Mutations in a minibinder against a Polyangiaceae Hsp20/alpha crystallin family protein

A tyrosine, set among aliphatic side chains on the target's N-terminal helix, was the most distinctive residue of the site. The target was an Hsp20/alpha crystallin family protein from Polyangiaceae, and the binder was a three-helix protein of 63 residues. All structures and effects described here came from computation, not from experiment.

Target sequence: MLNVEQAIAEVASVYQSLTGRAIKPGRYELPPEVDPASHAESHYRQFKALLEQKARVAVDPRGKGGETPLPPPVDVVELEREVRVMVDVPGCPREQLAVSVTGDALTIRGERGASRSLAGMMRLEERRKGPILRTIALPPRARREGIEATLRDGVLTIAIPTDGQGNDATEVPIDVK

Starting binder sequence: MEELLKFILKILDKFKNKDSEELRNAKKYTKVMLEYYRKNGEDIIYEMESFLPYIFYVMRKLQ

A model of the two together, with the target as the first chain:
Amino acid sequence: MLNVEQAIAEVASVYQSLTGRAIKPGRYELPPEVDPASHAESHYRQFKALLEQKARVAVDPRGKGGETPLPPPVDVVELEREVRVMVDVPGCPREQLAVSVTGDALTIRGERGASRSLAGMMRLEERRKGPILRTIALPPRARREGIEATLRDGVLTIAIPTDGQGNDATEVPIDVK
Amino acid sequence: MEELLKFILKILDKFKNKDSEELRNAKKYTKVMLEYYRKNGEDIIYEMESFLPYIFYVMRKLQ
């Protein structure tokens, strides 16, 4: 008989061994009005779309390390009249972030990890550094105008109104406040 | 990382007596992660941290 809690603990332990990062084996919480099967299908589709998007814009992953941009973590929330995108970019200065919309894609670019001038021996180095690239598919009704982006406490929040007609290839840069 | 994803697939395969859309989607998701890892190497940490809590949810639901 499968012991689910033991299997979860083993997976989390192996992940921590591989990455140094902890995943709490806790309960995944759904909003109360969401059908779990529909949520699971939507999550899978969004994740697959994001992976395909990364493959299209990433440089050759067989190239040298440090040249491949790392995608930052993202939450996407669909609200009544906007889509809100929240991107974890700790340590990325505002001046190193670029946000733009091209066609039906939102693109976040940046550079994380300023040049180090410390004299010493690196004893542990786990922080994510280097270039950032993330591309997120927008819904068809996403408006190209009125998009706002703010950076606060290492989180880039992008608010995209959803009452428009997204249909052209012109890149629209978005000022990060 | 590849061996961990294969291990997760083996765990999900032990629920064969449960016919649910959540299980099918969890298996699809795991296979997509494995394929992506094979193409891109160790650059899946952020994706894994969204993936693993979802997989744990499915395992508990099917328990």

That tyrosine, target Y15, was contacted by the binder's first and third helices, while the second lay along target Y44, F47, L51 and K54. Each variant was made from the current lead, initially the starting binder, and compared with it.

Y29H/P53F left the modelled interaction about the same. In the binder's second helix, histidine kept the tyrosine's contact with target Y44 but lost target F47. In the third, phenylalanine retained target Y28 and also reached target I23. The loss and gain may have offset each other, and neither mutation was kept.

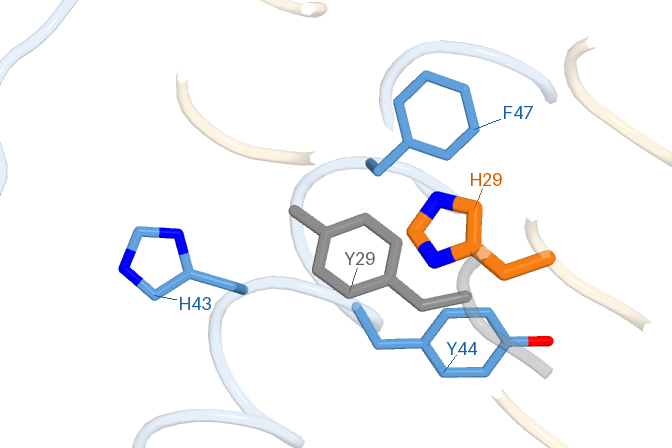
Y29H beside target H43, Y44 and F47, with the old side chain in gray, the new one in orange and target residues in blue. Each close-up shows one of several predicted models, with close polar atoms joined by dashes; the text counts only contacts that most of the models share.

Y46H/S50L also made little difference to the modelled interaction. Binder position 46 exchanged packing on target P73 for a hydrogen bond to the backbone of target V74. Position 50 made the opposite trade, giving up a hydrogen bond to target H43 to pack on target F47. The current lead stayed.

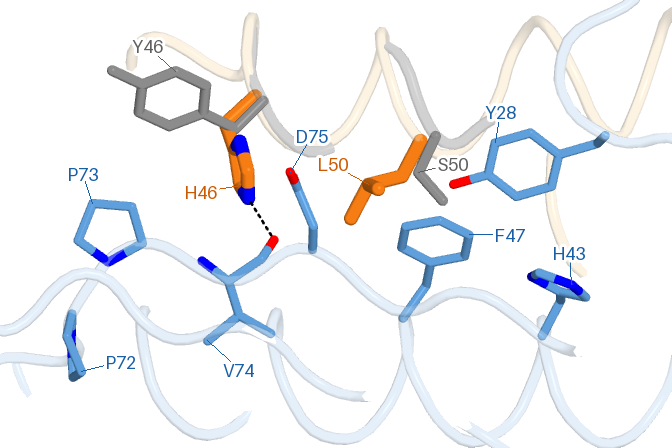
Y46H and S50L with target H43, F47, P73 and V74.

With E22I/E47Q, the modelled interaction was essentially unchanged. Binder position 22 made no stable contact in either form. Glutamine at 47 lost the salt bridge to target K54 but still lay against target F47 and added L50, suggesting that this charge pair was dispensable. The variant was set aside.

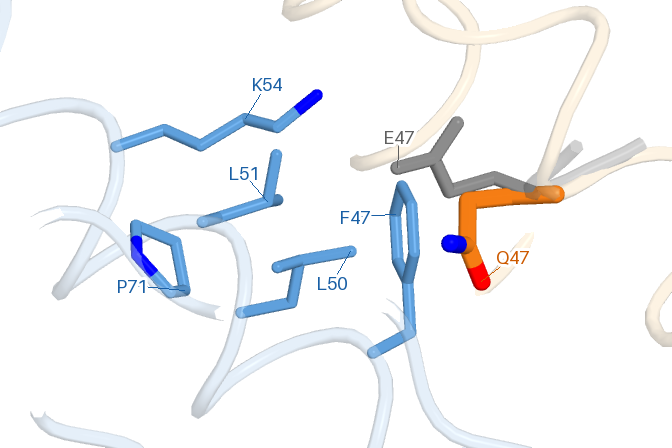
E47Q near target F47, L50 and K54.

I45Y/Q63F weakened the modelled interaction, and the variant could not be placed reliably. Binder I45 had packed on target T19 and R21, with a backbone hydrogen bond to target Y15, and binder Q63 had touched target V4. The bulkier rings may have fitted poorly, but their contacts remained unknown.

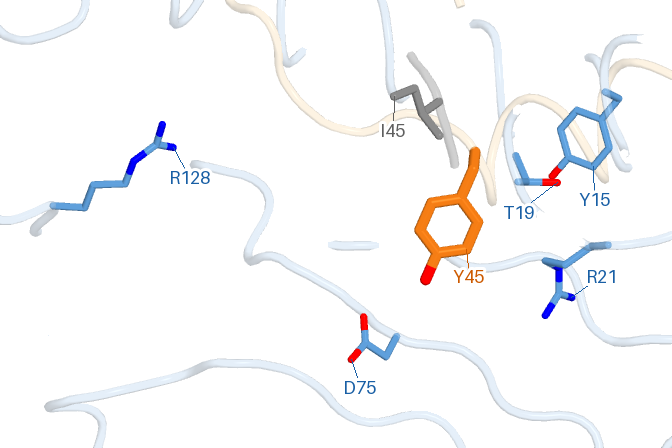
I45Y with target Y15, T19 and R21.

The modelled interaction was weaker with L4P/E47A, again without a dependable binding position. Binder L4 had nestled among target V11, V14, Y15 and L18, and proline could both remove that packing and disturb the first helix. Alanine could not supply the contacts of binder E47 with target F47 and K54, so either mutation may have contributed.

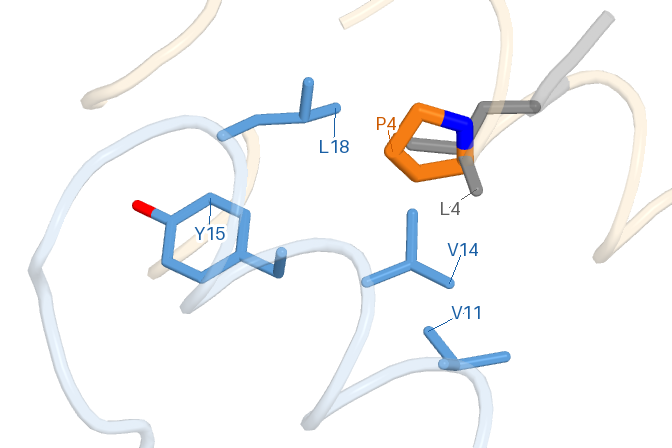
L4P beside target V11, V14, Y15 and L18.

E22R/F56N had no clear effect on the modelled interaction. Binder position 22 again stayed clear of the target. Asparagine at 56 kept target I8 but lost V11, and binder E49 lost its packing on target Y15 and R21. The contacts did not explain why these losses were tolerated, and the current lead was retained.

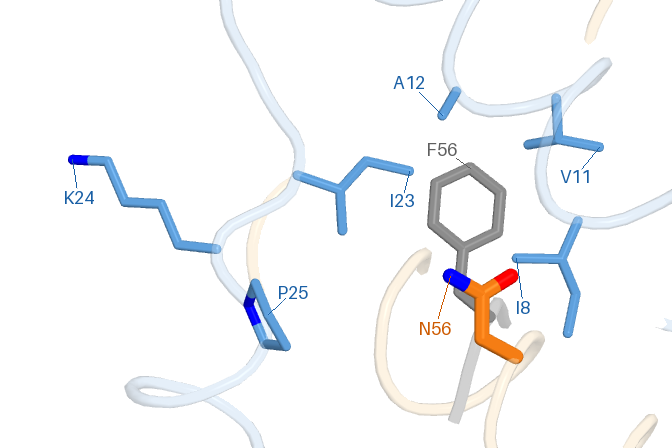
F56N with target I8, V11 and A12.

F15H/Y57L gave a weaker modelled interaction and an uncertain placement. Binder F15 had covered target L2 and V4, a nonpolar patch probably less suited to histidine. Binder Y57 had only grazed target P36. Neither mutation could be singled out.

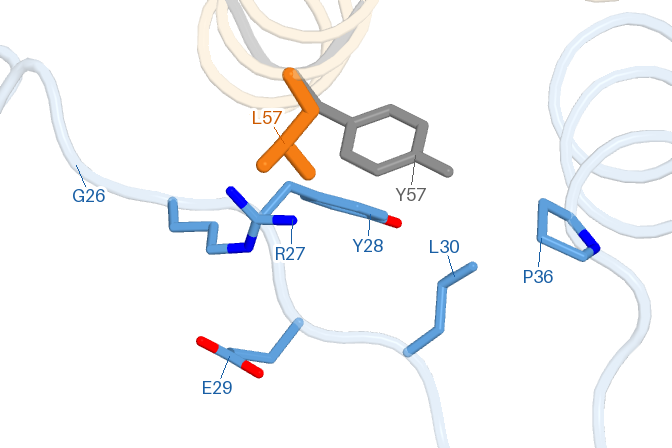
Y57L, with the variant superimposed on the earlier design's pose, near target Y28, L30 and P36.

N40Y/S50F made the modelled interaction much stronger. Binder N40 had made no lasting contact, whereas tyrosine packed on target L51 and K54 and hydrogen-bonded to the backbone of target A55. At binder position 50, phenylalanine replaced the hydrogen bond to target H43 with packing on H43, A137, L138 and P139. Both rings probably covered surface that the small polar residues could not reach, which the earlier leucine at 50 had not reached either. Their shares were not separated, and the variant became the current lead.

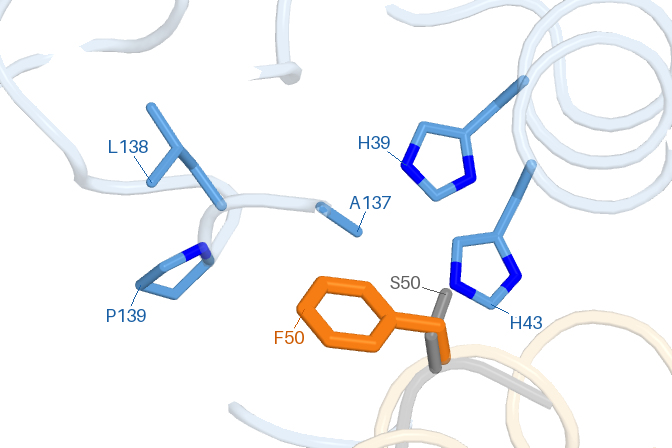
S50F, with the old binder superimposed on the new pose, beside target H43, A137, L138 and P139.

After M33R/L52Y, the modelled interaction was much weaker. Arginine at binder position 33 still lay on target F47, but brought a charge to a previously nonpolar contact. Tyrosine at 52 added target V11 and I23 to the leucine's contact with target Y15. The binder shifted and lost its packing on target T19 and L51 through I45 and E35, respectively, perhaps to accommodate the larger side chains.

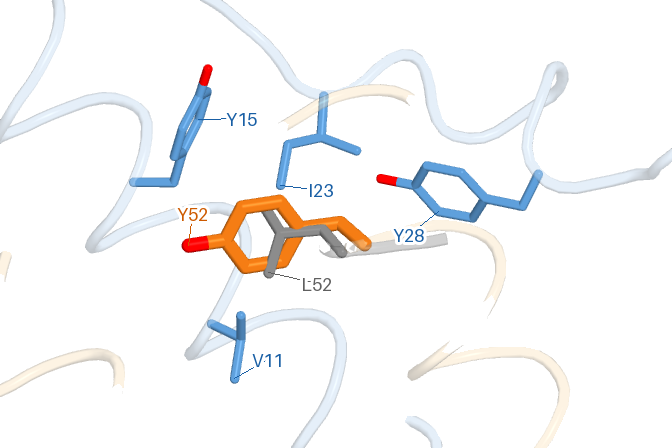
L52Y among target V11, Y15, I23 and Y28.

K14L/M59F strengthened the modelled interaction. Leucine in the binder's first helix took over the lysine's contact with target L2, plausibly a better match for that nonpolar residue. Phenylalanine at 59 kept target I8 but lost the methionine's contact with A7. Elsewhere, binder F50 gained packing and a backbone hydrogen bond with target H39. Both mutations entered the current lead.

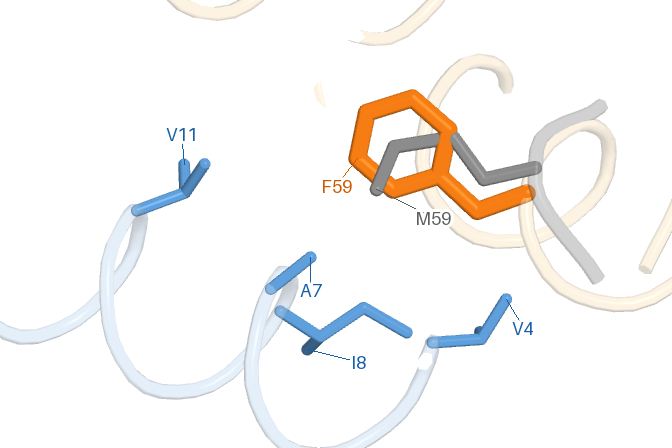
M59F with target V4, A7, I8 and V11.

Y29L/R60K weakened the modelled interaction. Leucine at binder position 29 touched target H43 and Y44, as tyrosine had, though without a ring to lay against theirs. Lysine at 60 stayed on target I8 but lost the salt bridge to target E5. Conserving the charge therefore did not conserve the pairing, possibly because lysine is shorter.

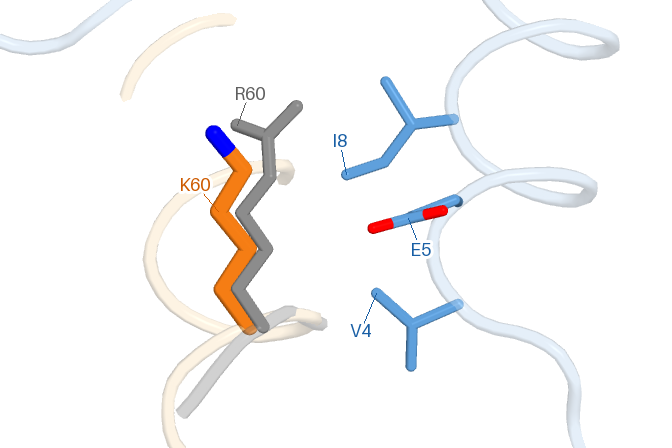
R60K near target V4, E5 and I8.

A large weakening of the modelled interaction followed F7M/Y36R. Methionine at binder position 7 preserved the contacts with target E10 and V11. Binder Y36 had packed on target F47, L50, L51 and K54 and hydrogen-bonded to K54, but arginine held none of these contacts. That loss was the likelier cause, since a positive side chain is a poor match for a nonpolar patch bordered by lysine.

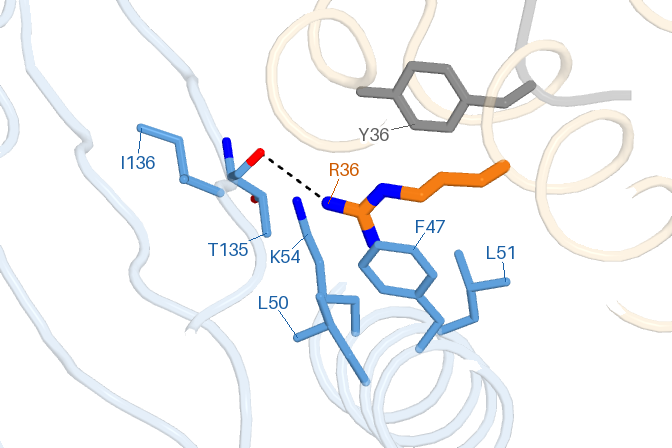
Y36R with target F47, L50, L51 and K54.

L4Y/Y46K also left the modelled interaction much weaker. Tyrosine at binder position 4 met the same target residues as leucine, although crowding could not be excluded. In the current lead, binder Y46 packed on target V76 and A137 and hydrogen-bonded to the A137 backbone, whereas lysine found no stable partner. Histidine had been tolerated here in the starting binder, so a ring may have been useful at this position.

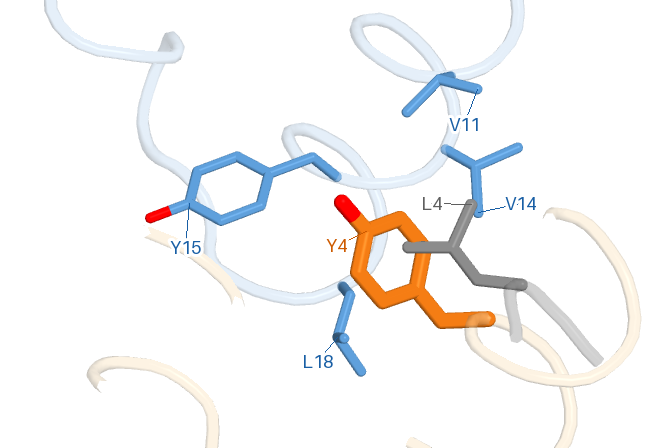
L4Y beside target V11, V14, Y15 and L18.

Y40N/F59M, which restored two starting residues, greatly weakened the modelled interaction. Asparagine at binder position 40 only brushed target K54, losing the packing on target L51 and the hydrogen bond to A55. Neighbouring binder Y36 also lost its packing on target K54. Methionine at 59 still touched target I8, so the contacts pointed mainly to position 40, without isolating it.

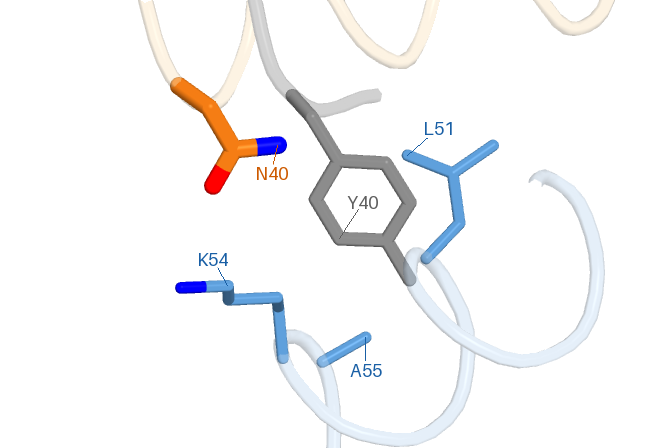
Y40N with target L51, K54 and A55.

The modelled interaction weakened with M1Q/F15L. Binder position 1 still touched target L18, and position 15 still touched target L2, so the direct contacts did not explain the result. A more polar residue at 1 and a smaller one at 15 may have covered these leucines less well. Further away, binder V32 lost target K48 and binder I45 lost target R21.

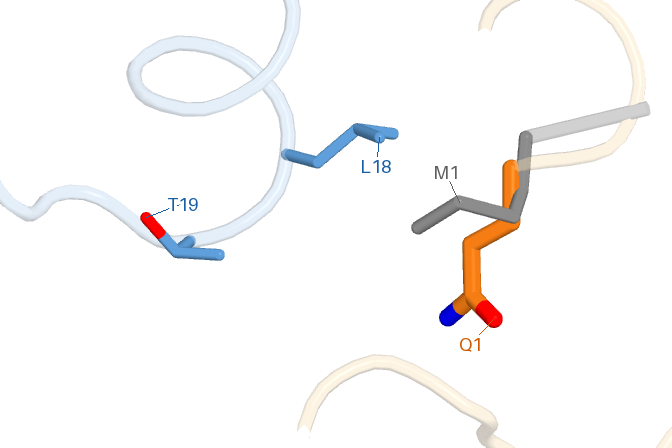
M1Q near target L18 and T19.

E21W/P53K produced a much weaker modelled interaction. Tryptophan at binder position 21 reached target A37, where glutamate had had no regular partner. Binder P53 had rested on target Y28, E29 and L30, while lysine kept only Y28, adding a hydrogen bond to its backbone. Binder E49 also lost a salt bridge to target R27. Since phenylalanine had been tolerated at 53 earlier, this position may have preferred a nonpolar side chain.

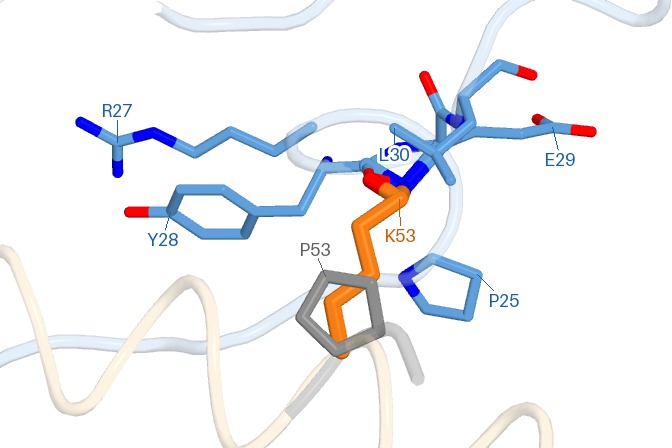
P53K with target R27, Y28, E29 and L30.

With L14I/N25Q, the modelled interaction grew stronger. Isoleucine at binder position 14 maintained the contact with target L2. Binder N25 had not engaged the target consistently, but glutamine, one methylene longer, packed on target E41 and hydrogen-bonded to it. Binder K28 gained a salt bridge to the same glutamate, while binder F50 traded target H39 for Y28 and P139. The polar contacts around target E41 were a plausible source of the gain, and both mutations were carried forward.

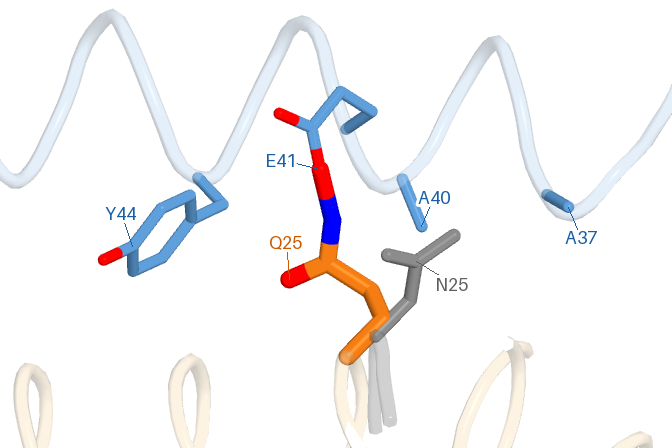
N25Q beside target A40, E41 and Y44.

E49R/F59I weakened the modelled interaction. Binder E49 had hydrogen-bonded to target Y15 and formed a salt bridge with target R21. Arginine lost both, turning instead to target R27 and P139 and pairing with target E78. Isoleucine at binder position 59 touched target V4 in place of I8. The new contacts apparently did not compensate for the old, and the current lead was kept.

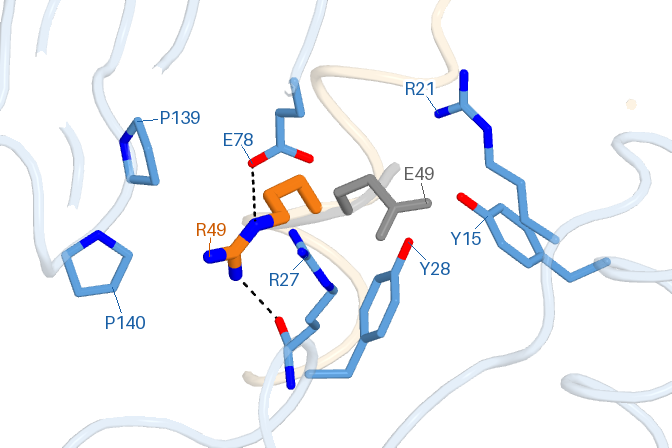
E49R with target Y15, R21, R27, E78 and P139.

The best design overall was the L14I/N25Q variant, which differed from the starting binder by K14I/N25Q/N40Y/S50F/M59F. Its modelled interaction was much stronger than at the start, and its interface was predicted with confidence.

Final binder sequence: MEELLKFILKILDIFKNKDSEELRQAKKYTKVMLEYYRKYGEDIIYEMEFFLPYIFYVFRKLQ

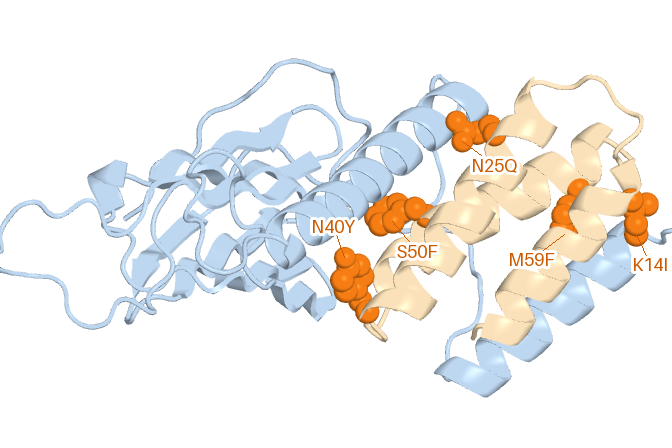
The final complex, with the target in pale blue, the binder in pale orange and side chains that differ from the start as orange spheres.

Taken together, the predictions favored aromatic side chains across the middle of the site: binder Y36 and Y40 on target L51 and K54, binder Y46 on target V76 and A137, and binder F50 between target H43 and P139. Along the target's N-terminal region they favored nonpolar residues, with leucine at binder position 4, leucine or isoleucine at 14, and phenylalanine at 15 and 59. The preferred polar partners were binder Q25 and K28 for target E41, binder E49 for target Y15 and R21, and binder R60 for target E5. Because mutations were tested in pairs, these preferences remained inferences. The predictions argued against positive charges at binder positions 33, 36, 46, 49 and 53, proline or tyrosine at 4, tyrosine at 45 or 52, and a return to asparagine at 40.